# A nanobody against a helical, acid-rich surface of an Hpt domain

The starting design is a 126-residue nanobody (VHH), modelled against the helices of an Hpt domain-containing protein from Tateyamaria. Every structure and every effect on binding described here comes from computation rather than experiment.

Target sequence: MAIDHDALKKLLDIVGGDPEDLAEFIEDFIEIAPNLVAEMRDGSSAADWEKVRIAAHTLKSNAKDLGAPDLSELSKALEDQCKTGNTAESVVLIDQIAAQTTAATAGLSEIDPATL

Starting design: QVQLVESGGGLVQAGGSLRLSCAVSGRTFSNFWVGWFRQAPGKEREFVATIRWRRGIILYADSVKGRFTISRDTAKNMVFLQMNSLKIEDTALYYCAVSLRISKSYMGDPNTYFYWGQGTQVTVSS

Folding the sequences together gives this model.
């Protein structure tokens, strides 16, 4: 999966231009994104759709900012399911999100912020 | 499990000062935002201030800039809100909250915060 380098450049500009700040954000994403997927699974299993919605909202935003638009769009779809109560397909969507999270974190781990 | 416990609320006269504390425990993530929100009766939850844990990046709502100061003590896992020059309109239930959002965009939106405390009441009298 291709990481959107323009999104990473925009993020770098927004937060002050230091490549070490971007490296920290990439590191934070790699740590946090799997935790958000685990929260989605836990919330879905417990029918706690507010928990799922907040986790999906957070991953949507983090993925967009870190240049993973496919993951962001899947997360938005899950957030929308939770908002409307139309959650019959949530397990399938969470599985897709988990797979895309693995792909996005692998792609981000290959980025050298100093060479953007 | 992440827990947030606020303390330091109370009754104070307008123009006075108060310091709120938030104890953060049970976390497994190394970086995050800790924010303060407030909710007055009949109103929606309103952003006050937030701080990024590792580098200390701070954002304030315009309504509190120059009067409130957020800080953190990373060794004690504590976040503080020093509130000076208090006004009657600062009366509210104050909540501590944690966000796992990475960038600082949308930090004033309560929906970016995943964990919440129970709140501590601040009442400003004339």
């Amino acid at each position: 999966m291709a990481i959107d380098h323009d999104a990473l450049k925009k993020l770098l500009d927004i937060v002050g231009g230091d490549p070490e700040d971007l490296a920290e954000f990439i590191e934070d994403f790699i740590e946090i994104a799997p935790n958000l997927v685990a929260e989605m699974r836990d919330g879905s299993s417990a029918a706690d759709w507010e928990k799922v919605r907040i986790a999906a909202h957070t991953l949507k935003s983090n993925a967009k900012d870190l240049g993973a638009p496919d993951l962001s769009e899947l997360s938005k779809a899950l957030e929308d399911q939770c908002k409307t109560g139309n959650t019959a397909e949530s397990v399938v969507l969470i599985d897709q999100i988990a797979a895309q999270t693995t792909a996005a974190t692998a792609g981000l781990s290959e980025i050298d912020p100093a060479t953007l | 499990q992440v827990q947030l416990v606020e303390s330091g609320g109370g009754l104070v006269q307008a123009g006075g000062s108060l310091r709120l504390s938030c104890a953060v425990s049970g976390r497994t993530f190394s970086n995050f935002w800790v924010g303060w929100f407030r909710q007055a009766p009949g109103k929606e939850r309103e952003f006050v201030a937030t701080i990024r844990w590792r580098r200390g990046i701070i954002l304030y709502a315009d309504s509190v800039k120059g009067r409130f100061t957020i800080s953190r003590d990373t060794a004690k896992n504590m976040v503080f809100l020093q509130m000076n020059s208090l006004k009657i309109e600062d009366t509210a239930l104050y909540y501590c909250a944690v966000s796992l959002r990475i960038s600082k965009s949308y930090m004033g939106d309560p929906n970016t915060y995943f964990y919440w405390g129970q709140g501590t009441q601040v009442t400003v009298s004339s």

Residues are numbered sequentially along each chain, without an antibody numbering scheme.

The binder's CDR1 and CDR2 loops face an acidic stretch. S30 hydrogen-bonds to target E31, and N31 to target E24 and D28, while R52, R54 and R55 form salt bridges with target D28, E27 and D21, respectively.

CDR3 supplies most of the hydrophobic contact. L100 rests on target I32, I102 sits among target F25, D28, F29, N62 and L66, and both make backbone hydrogen bonds to target N62. R101 hydrogen-bonds to target S61 and pairs with target D65, which also bonds to binder S103. Farther along, F114 lies against target E39, I54 and A55. This design is the first lead.

## 1. N31->K and R52->Y

The binder is changed by N31->K and R52->Y, and what follows is a large predicted impairment of binding. Both original residues engage target D28, and N31 also reaches target E24. The variant cannot be placed reliably, so its contacts are unknown. Tyrosine cannot reproduce arginine's charge pairing, but either mutation could be responsible, and neither is kept.

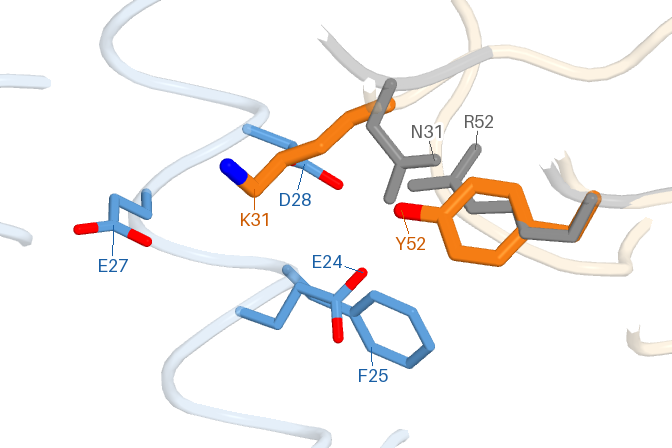
N31->K and R52->Y, laid onto the earlier pose near target E24, E27 and D28, with old side chains gray, new ones orange and target residues blue. Each close-up shows one of several predicted models, with close polar atoms joined by dashes; a bond that most other predictions lack is treated as absent in the text.

## 2. R55->Y and I102->V

For R55->Y with I102->V, the direction of predicted binding is steeply downward. In the current lead, R55 pairs with target D21 and leans on target E24, while I102 occupies the pocket around target F25. The variant gives up both a charge and a methyl group, and no dependable binding geometry emerges to show which matters. The starting design stays.

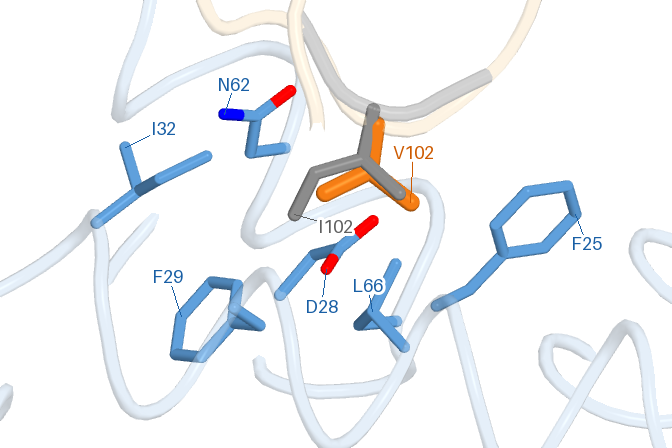
I102->V, laid onto the earlier pose among target F25, D28, F29, N62 and L66.

## 3. S105->L

Variant S105->L has higher predicted affinity than the current lead. Serine has no persistent partner, whereas leucine reaches target I14. Covering this nonpolar side chain probably accounts for the gain, which comes even though binder R101 loses its hydrogen bond to target S61. The mutation is carried forward.

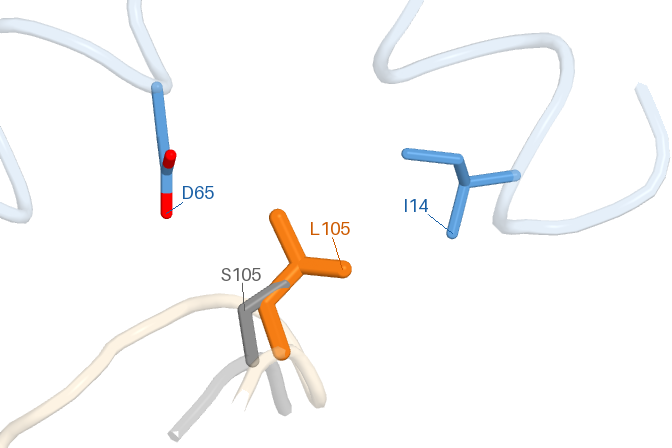
S105->L beside target I14 and D65.

## 4. F29->L and K104->R

F29->L and K104->R, when placed in the current lead, shift predicted binding very unfavorably. Binder F29 normally lies against target I32 and N35, and K104 only grazes target I14. Losing the aromatic ring may weaken the seating of CDR1, but the variant's position is too uncertain to confirm this. Both mutations are dropped.

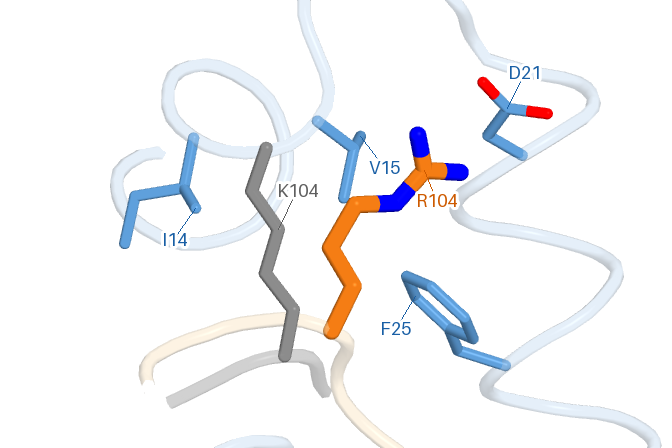
K104->R near target I14, V15, D21 and F25.

## 5. I102->V

For binding to the target, I102->V is predicted to be beneficial. Valine keeps the packing against target F25, D28 and N62 and the backbone hydrogen bond, while exchanging target F29 for L66. Its neighbors gain contacts: S103 with target F25 and D65, and K104 with target V15. The smaller side chain may let the loop settle closer.

This variant becomes the current lead. It also suggests that variant 2 suffers from R55->Y or from the combination, although that variant lacks L105.

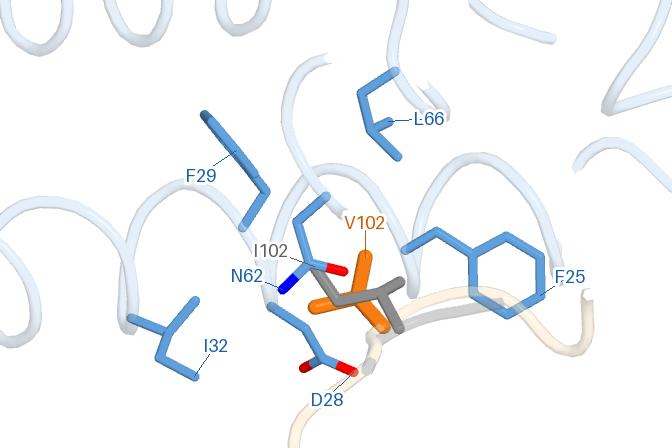
I102->V among target F25, D28, F29, N62 and L66.

## 6. R52->I and L105->F

When R52->I and L105->F are applied, binding is expected to weaken greatly. Isoleucine cannot maintain the salt bridge to target D28, and phenylalanine puts a rigid ring where leucine fits against target L11 and I14. Without a trustworthy model of the complex, both explanations remain open. The current lead is unchanged.

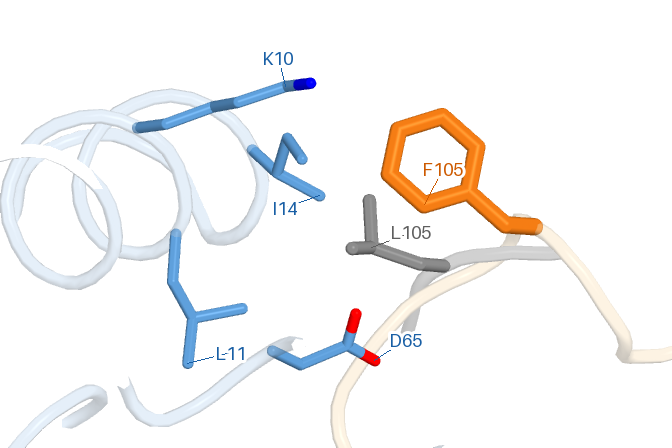
L105->F near target K10, L11, I14 and D65.

## 7. R101->H and V102->F

Changing the binder by R101->H and V102->F brings a severe predicted impairment. Histidine touches target T58 and hydrogen-bonds to target S61, but the salt bridge to target D65 is gone. Phenylalanine still finds the hydrophobic pocket, yet loses the backbone bond to target N62. Binder S103 also lets go of target F25 and D65. Extra bulk may displace the loop, though its cost cannot be separated from that of the lost charge. Neither mutation is retained.

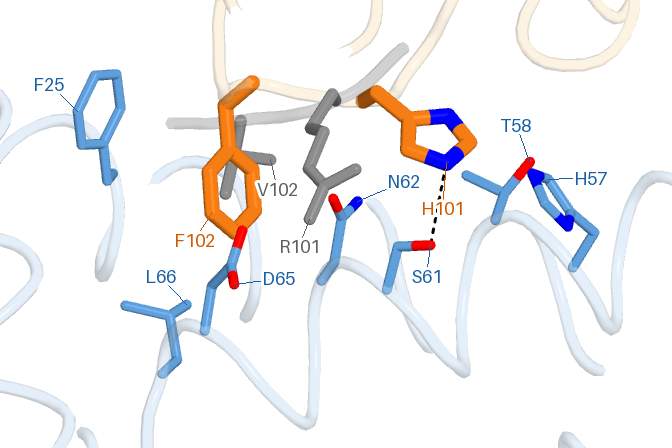
R101->H and V102->F with target F25, T58, S61, N62 and D65.

## 8. S103->T

With S103->T, predicted binding shows no clear movement in either direction. Like serine, threonine lies against target L11, F25 and D65 and hydrogen-bonds to the aspartate. The hydroxyl is preserved, and the added methyl group apparently contributes little here. The current lead keeps serine.

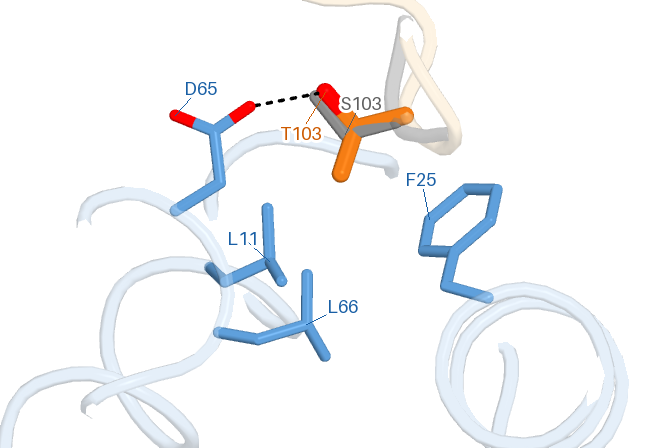
S103->T among target L11, F25, D65 and L66.

## 9. R52->Q

Variant R52->Q has lower predicted affinity than the current lead. The salt bridge to target D28 dwindles to a glancing contact. Binder N31 also loses its bond to target E24, and S103 its packing against target D65. New contacts from L100 to target T58 and from Y115 to target I54 do not compensate. Polarity alone seems a poor substitute for arginine's charge and reach, and R52 stays.

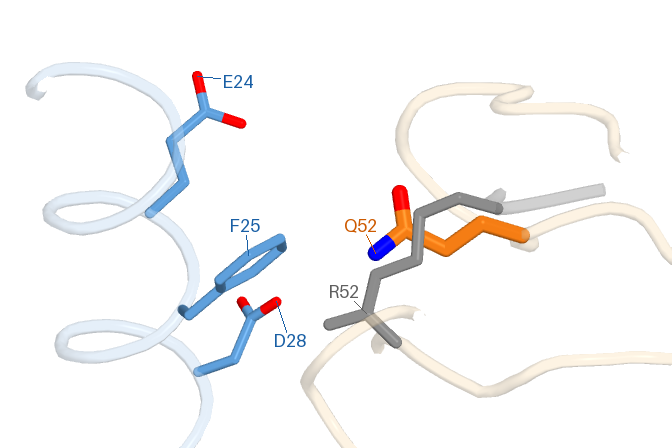
R52->Q facing target E24, F25 and D28.

## 10. L100->T

Placed in the current lead, L100->T shifts modelled binding sharply for the worse. Threonine still touches target I32, but the backbone hydrogen bond to target N62 disappears. Binder F29 loses target N35, S30 loses its backbone bond to target E31, and V102 loses target F25.

New salt bridges, from R52 to target E24 and from R54 to target E31, do not rescue the variant. Leucine probably helps seat both CDR1 and CDR3, and it is retained.

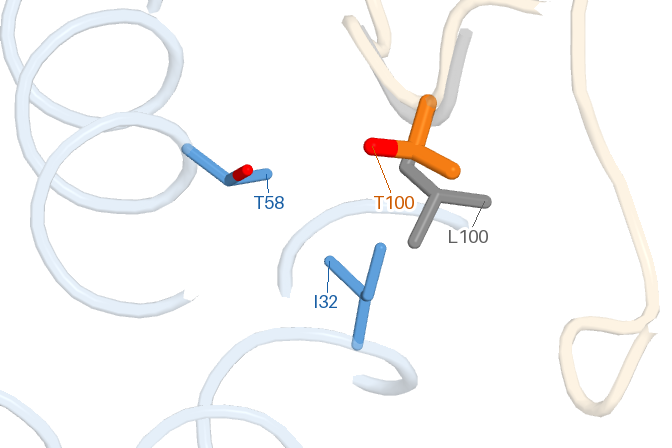
L100->T near target I32 and T58.

## 11. I57->Y and V102->W

For predicted binding, I57->Y with V102->W is highly detrimental. I57 merely brushes target D21, whereas V102 is surrounded by target F25, D28, N62 and L66. Tryptophan plausibly overfills that pocket, but the variant has no reliable placement and the tyrosine may contribute. Both mutations are discarded.

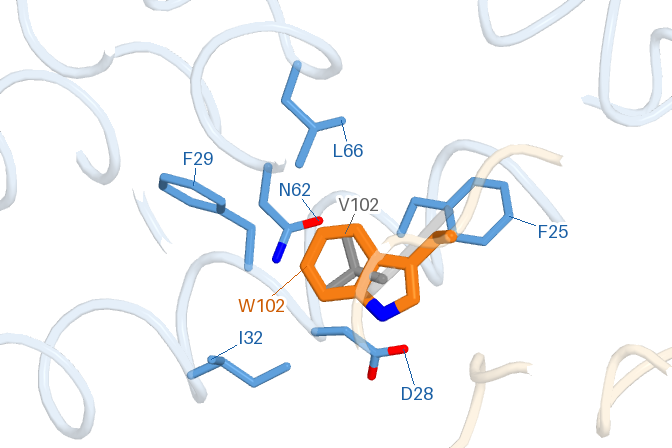
V102->W among target F25, D28, F29, N62 and L66.

## 12. S30->N and S103->R

When S30->N and S103->R are applied, the hold on the target is expected to weaken markedly. Each serine hydrogen-bonds to an acid, S30 to target E31 and S103 to target D65. Arginine might seem a natural partner for aspartate, but nearby target L11 and F25 may leave it little room. The modelled complex is too uncertain to assign blame, and both serines stay.

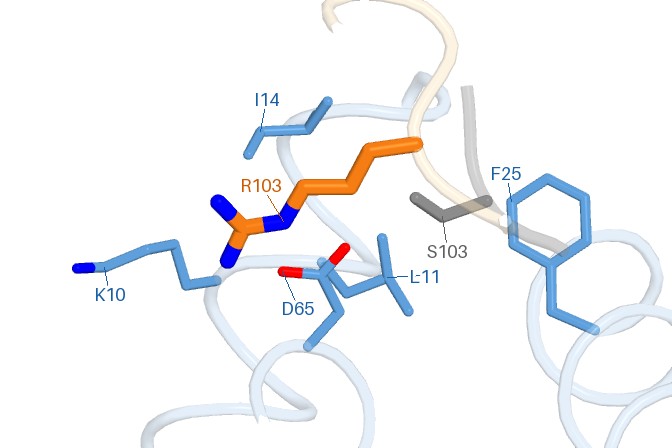
S103->R near target L11, I14, F25 and D65.

## 13. V102->R and K104->M

The binder is changed by V102->R and K104->M, with a large computed loss of binding. Arginine brings length and charge to a mostly nonpolar pocket, while methionine removes the charge from a residue that rests on target V15. Burying arginine is the more obvious liability, although no convincing arrangement of the complex is available to test that idea. The pair is set aside.

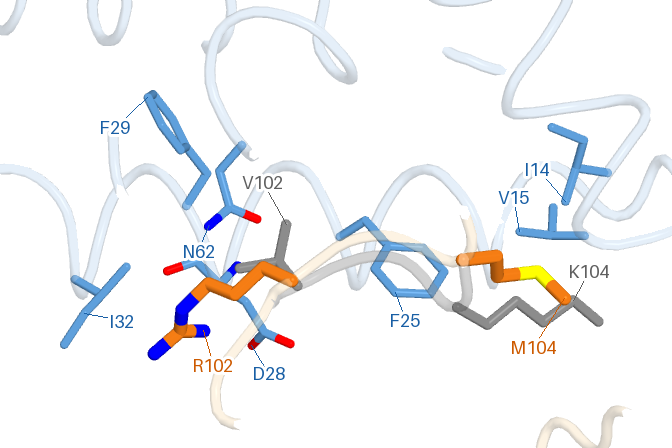
V102->R and K104->M with target V15, F25, D28, F29 and N62.

## 14. R101->N and S103->A

For R101->N with S103->A, predicted binding points steeply downward. Both the salt bridge and the hydrogen bond to target D65 vanish, and the replacements only skim the surface. Binder F29, K104 and L105 also lose their packing against target I32, V15 and L11, respectively. The polar grip on target D65 may therefore support the surrounding hydrophobic contacts. The current lead stands.

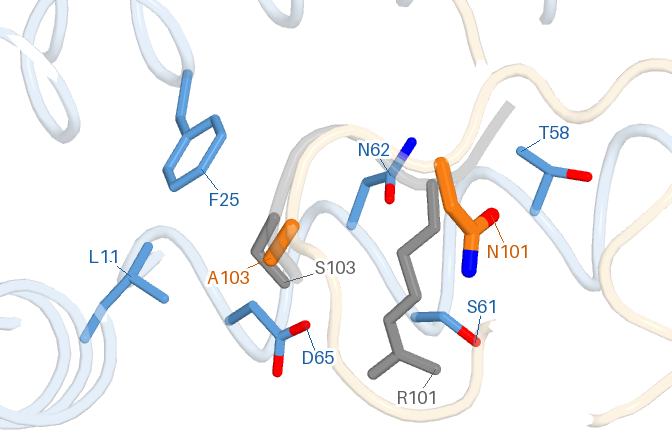
R101->N and S103->A with target L11, F25, S61, N62 and D65.

## 15. R101->S and L105->I

The variant carrying R101->S and L105->I has much lower predicted affinity than the current lead. Serine gives up the salt bridge to target D65 and scarcely reaches target N62. Isoleucine keeps target I14 but trades target L11 for D65, and binder S103 loses target F25. The missing arginine is a likely cause shared with variants 7 and 14, though none isolates it. Neither mutation is kept.

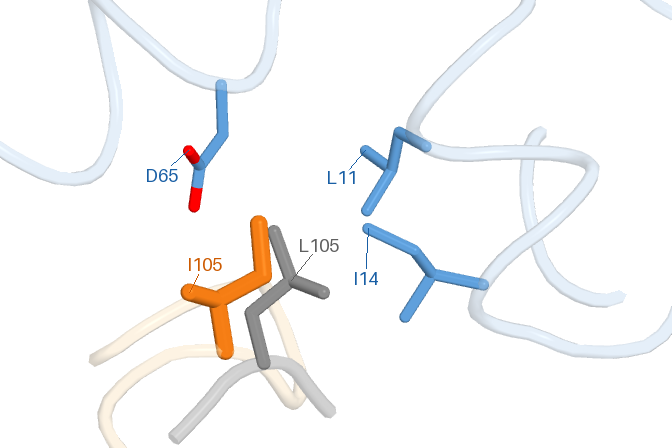
L105->I beside target L11, I14 and D65.

## 16. N111->D and F114->V

N111->D and F114->V, when placed in the current lead, shift predicted binding favorably. At position 111, a faint contact with target H57 becomes a backbone hydrogen bond. Valine preserves phenylalanine's contacts with target I54 and H57, and binder L100 gains target T58. A closer fit along this helix could explain the improvement, but the credit belongs to the pair. Both are carried forward.

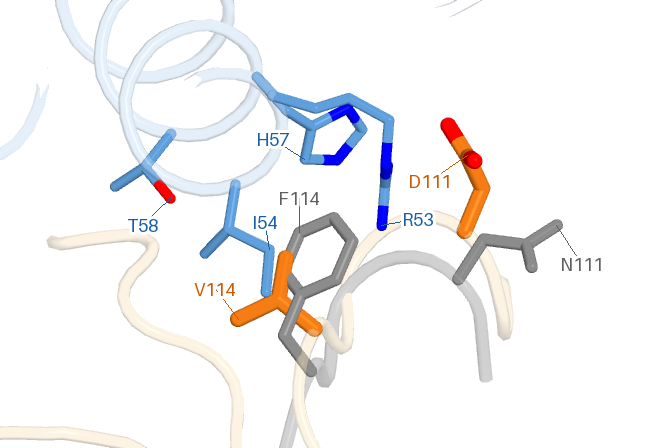
N111->D and F114->V alongside target R53, I54, H57 and T58.

## 17. I58->T and S103->T

For binding to the target, I58->T with S103->T is computed to be beneficial. In the current lead, S103 touches target F25 and hydrogen-bonds to target D65. Threonine keeps these interactions and adds packing against target L11 and D65, although binder L105 loses target I14.

Position 58 has no lasting target contact before or after, so contacts do not explain any part it plays. Because S103->T is neutral in variant 8, the gain may depend on I58->T or on the altered background. This variant becomes the current lead.

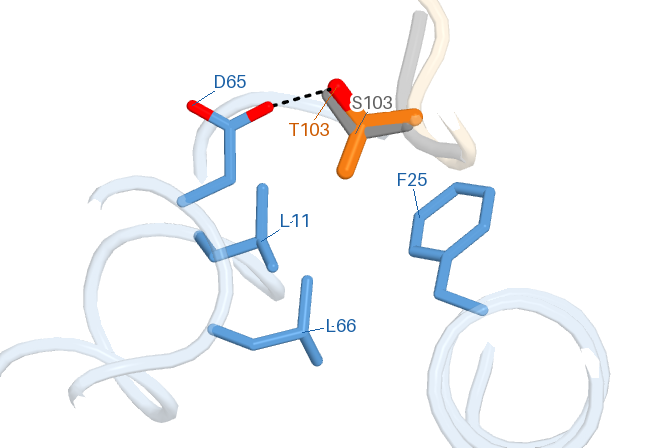
S103->T with target L11, F25, D65 and L66.

## 18. L100->F and R101->Y

When L100->F and R101->Y are applied, binding is expected to weaken. Phenylalanine retains the backbone bond to target N62 but loses leucine's contacts with target I32 and T58. Tyrosine lies against target S61 and N62 and replaces the salt bridge to target D65 with a hydrogen bond. Binder T103 disengages from that aspartate, while V102 gains target L66. The rings seem to preserve only part of the original network, and neither is adopted.

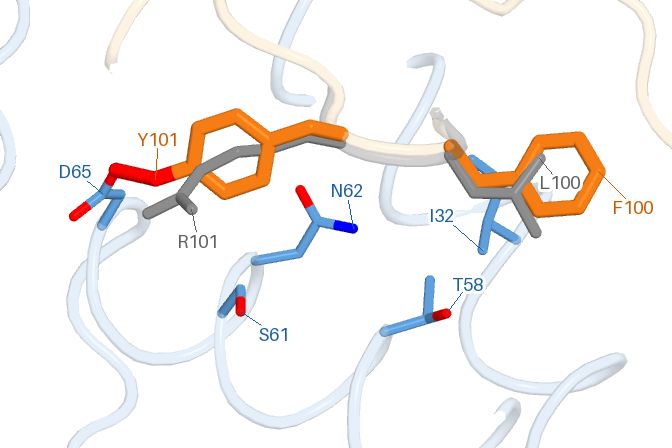
L100->F and R101->Y with target I32, T58, S61, N62 and D65.

## The final design

The best design is variant 17, which carries I58->T, I102->V, S103->T, S105->L, N111->D and F114->V. Its predicted binding is far better than that of the starting design, and its interface is modelled with confidence.

Final design: QVQLVESGGGLVQAGGSLRLSCAVSGRTFSNFWVGWFRQAPGKEREFVATIRWRRGITLYADSVKGRFTISRDTAKNMVFLQMNSLKIEDTALYYCAVSLRVTKLYMGDPDTYVYWGQGTQVTVSS

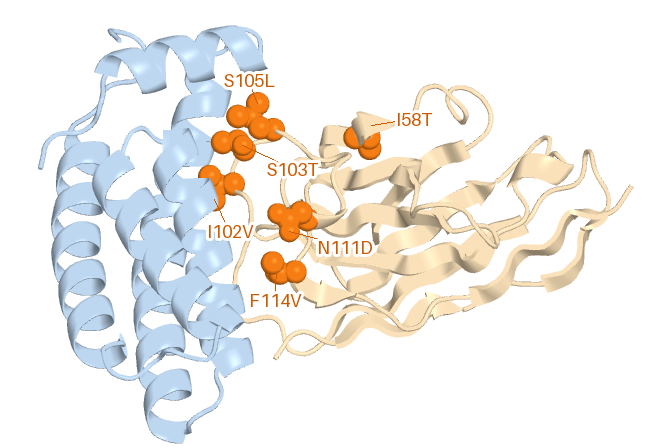
The final complex, with the target pale blue, the binder pale orange and side chains that differ from the start as orange spheres.

## What this target wants from a binder

The predictions favor a compact CDR3 held to target N62 by backbone hydrogen bonds at binder positions 100 and 102. Leucine suits position 100, against target I32 and T58, and valine does better than isoleucine at 102, beside target F25. Target D65 is best served by arginine at 101 and a small hydroxyl-bearing residue at 103. Leucine at 105 extends the interface toward target L11 and I14, while aspartate at 111 and valine at 114 are favored together near target I54 and H57.

Along the acidic stretch from target D21 to E31, the predictions favor positive charge and hydrogen-bond donors. The clearest case is binder R52, paired with target D28. Binder S30, N31, R54 and R55 add to that network, with binder F29 resting on target I32 and N35, although their separate contributions are untested.

The clearest changes to avoid are threonine at 100 and glutamine at 52, each of which lowers predicted binding on its own. Paired mutations argue more tentatively against aromatic or charged residues at 102, removing the hydroxyl at 103 and replacing the arginines at 55 or 101. Overall, the models favor modest aliphatic side chains on the nonpolar patches, with the backbone bonds and charge pairs around them left intact.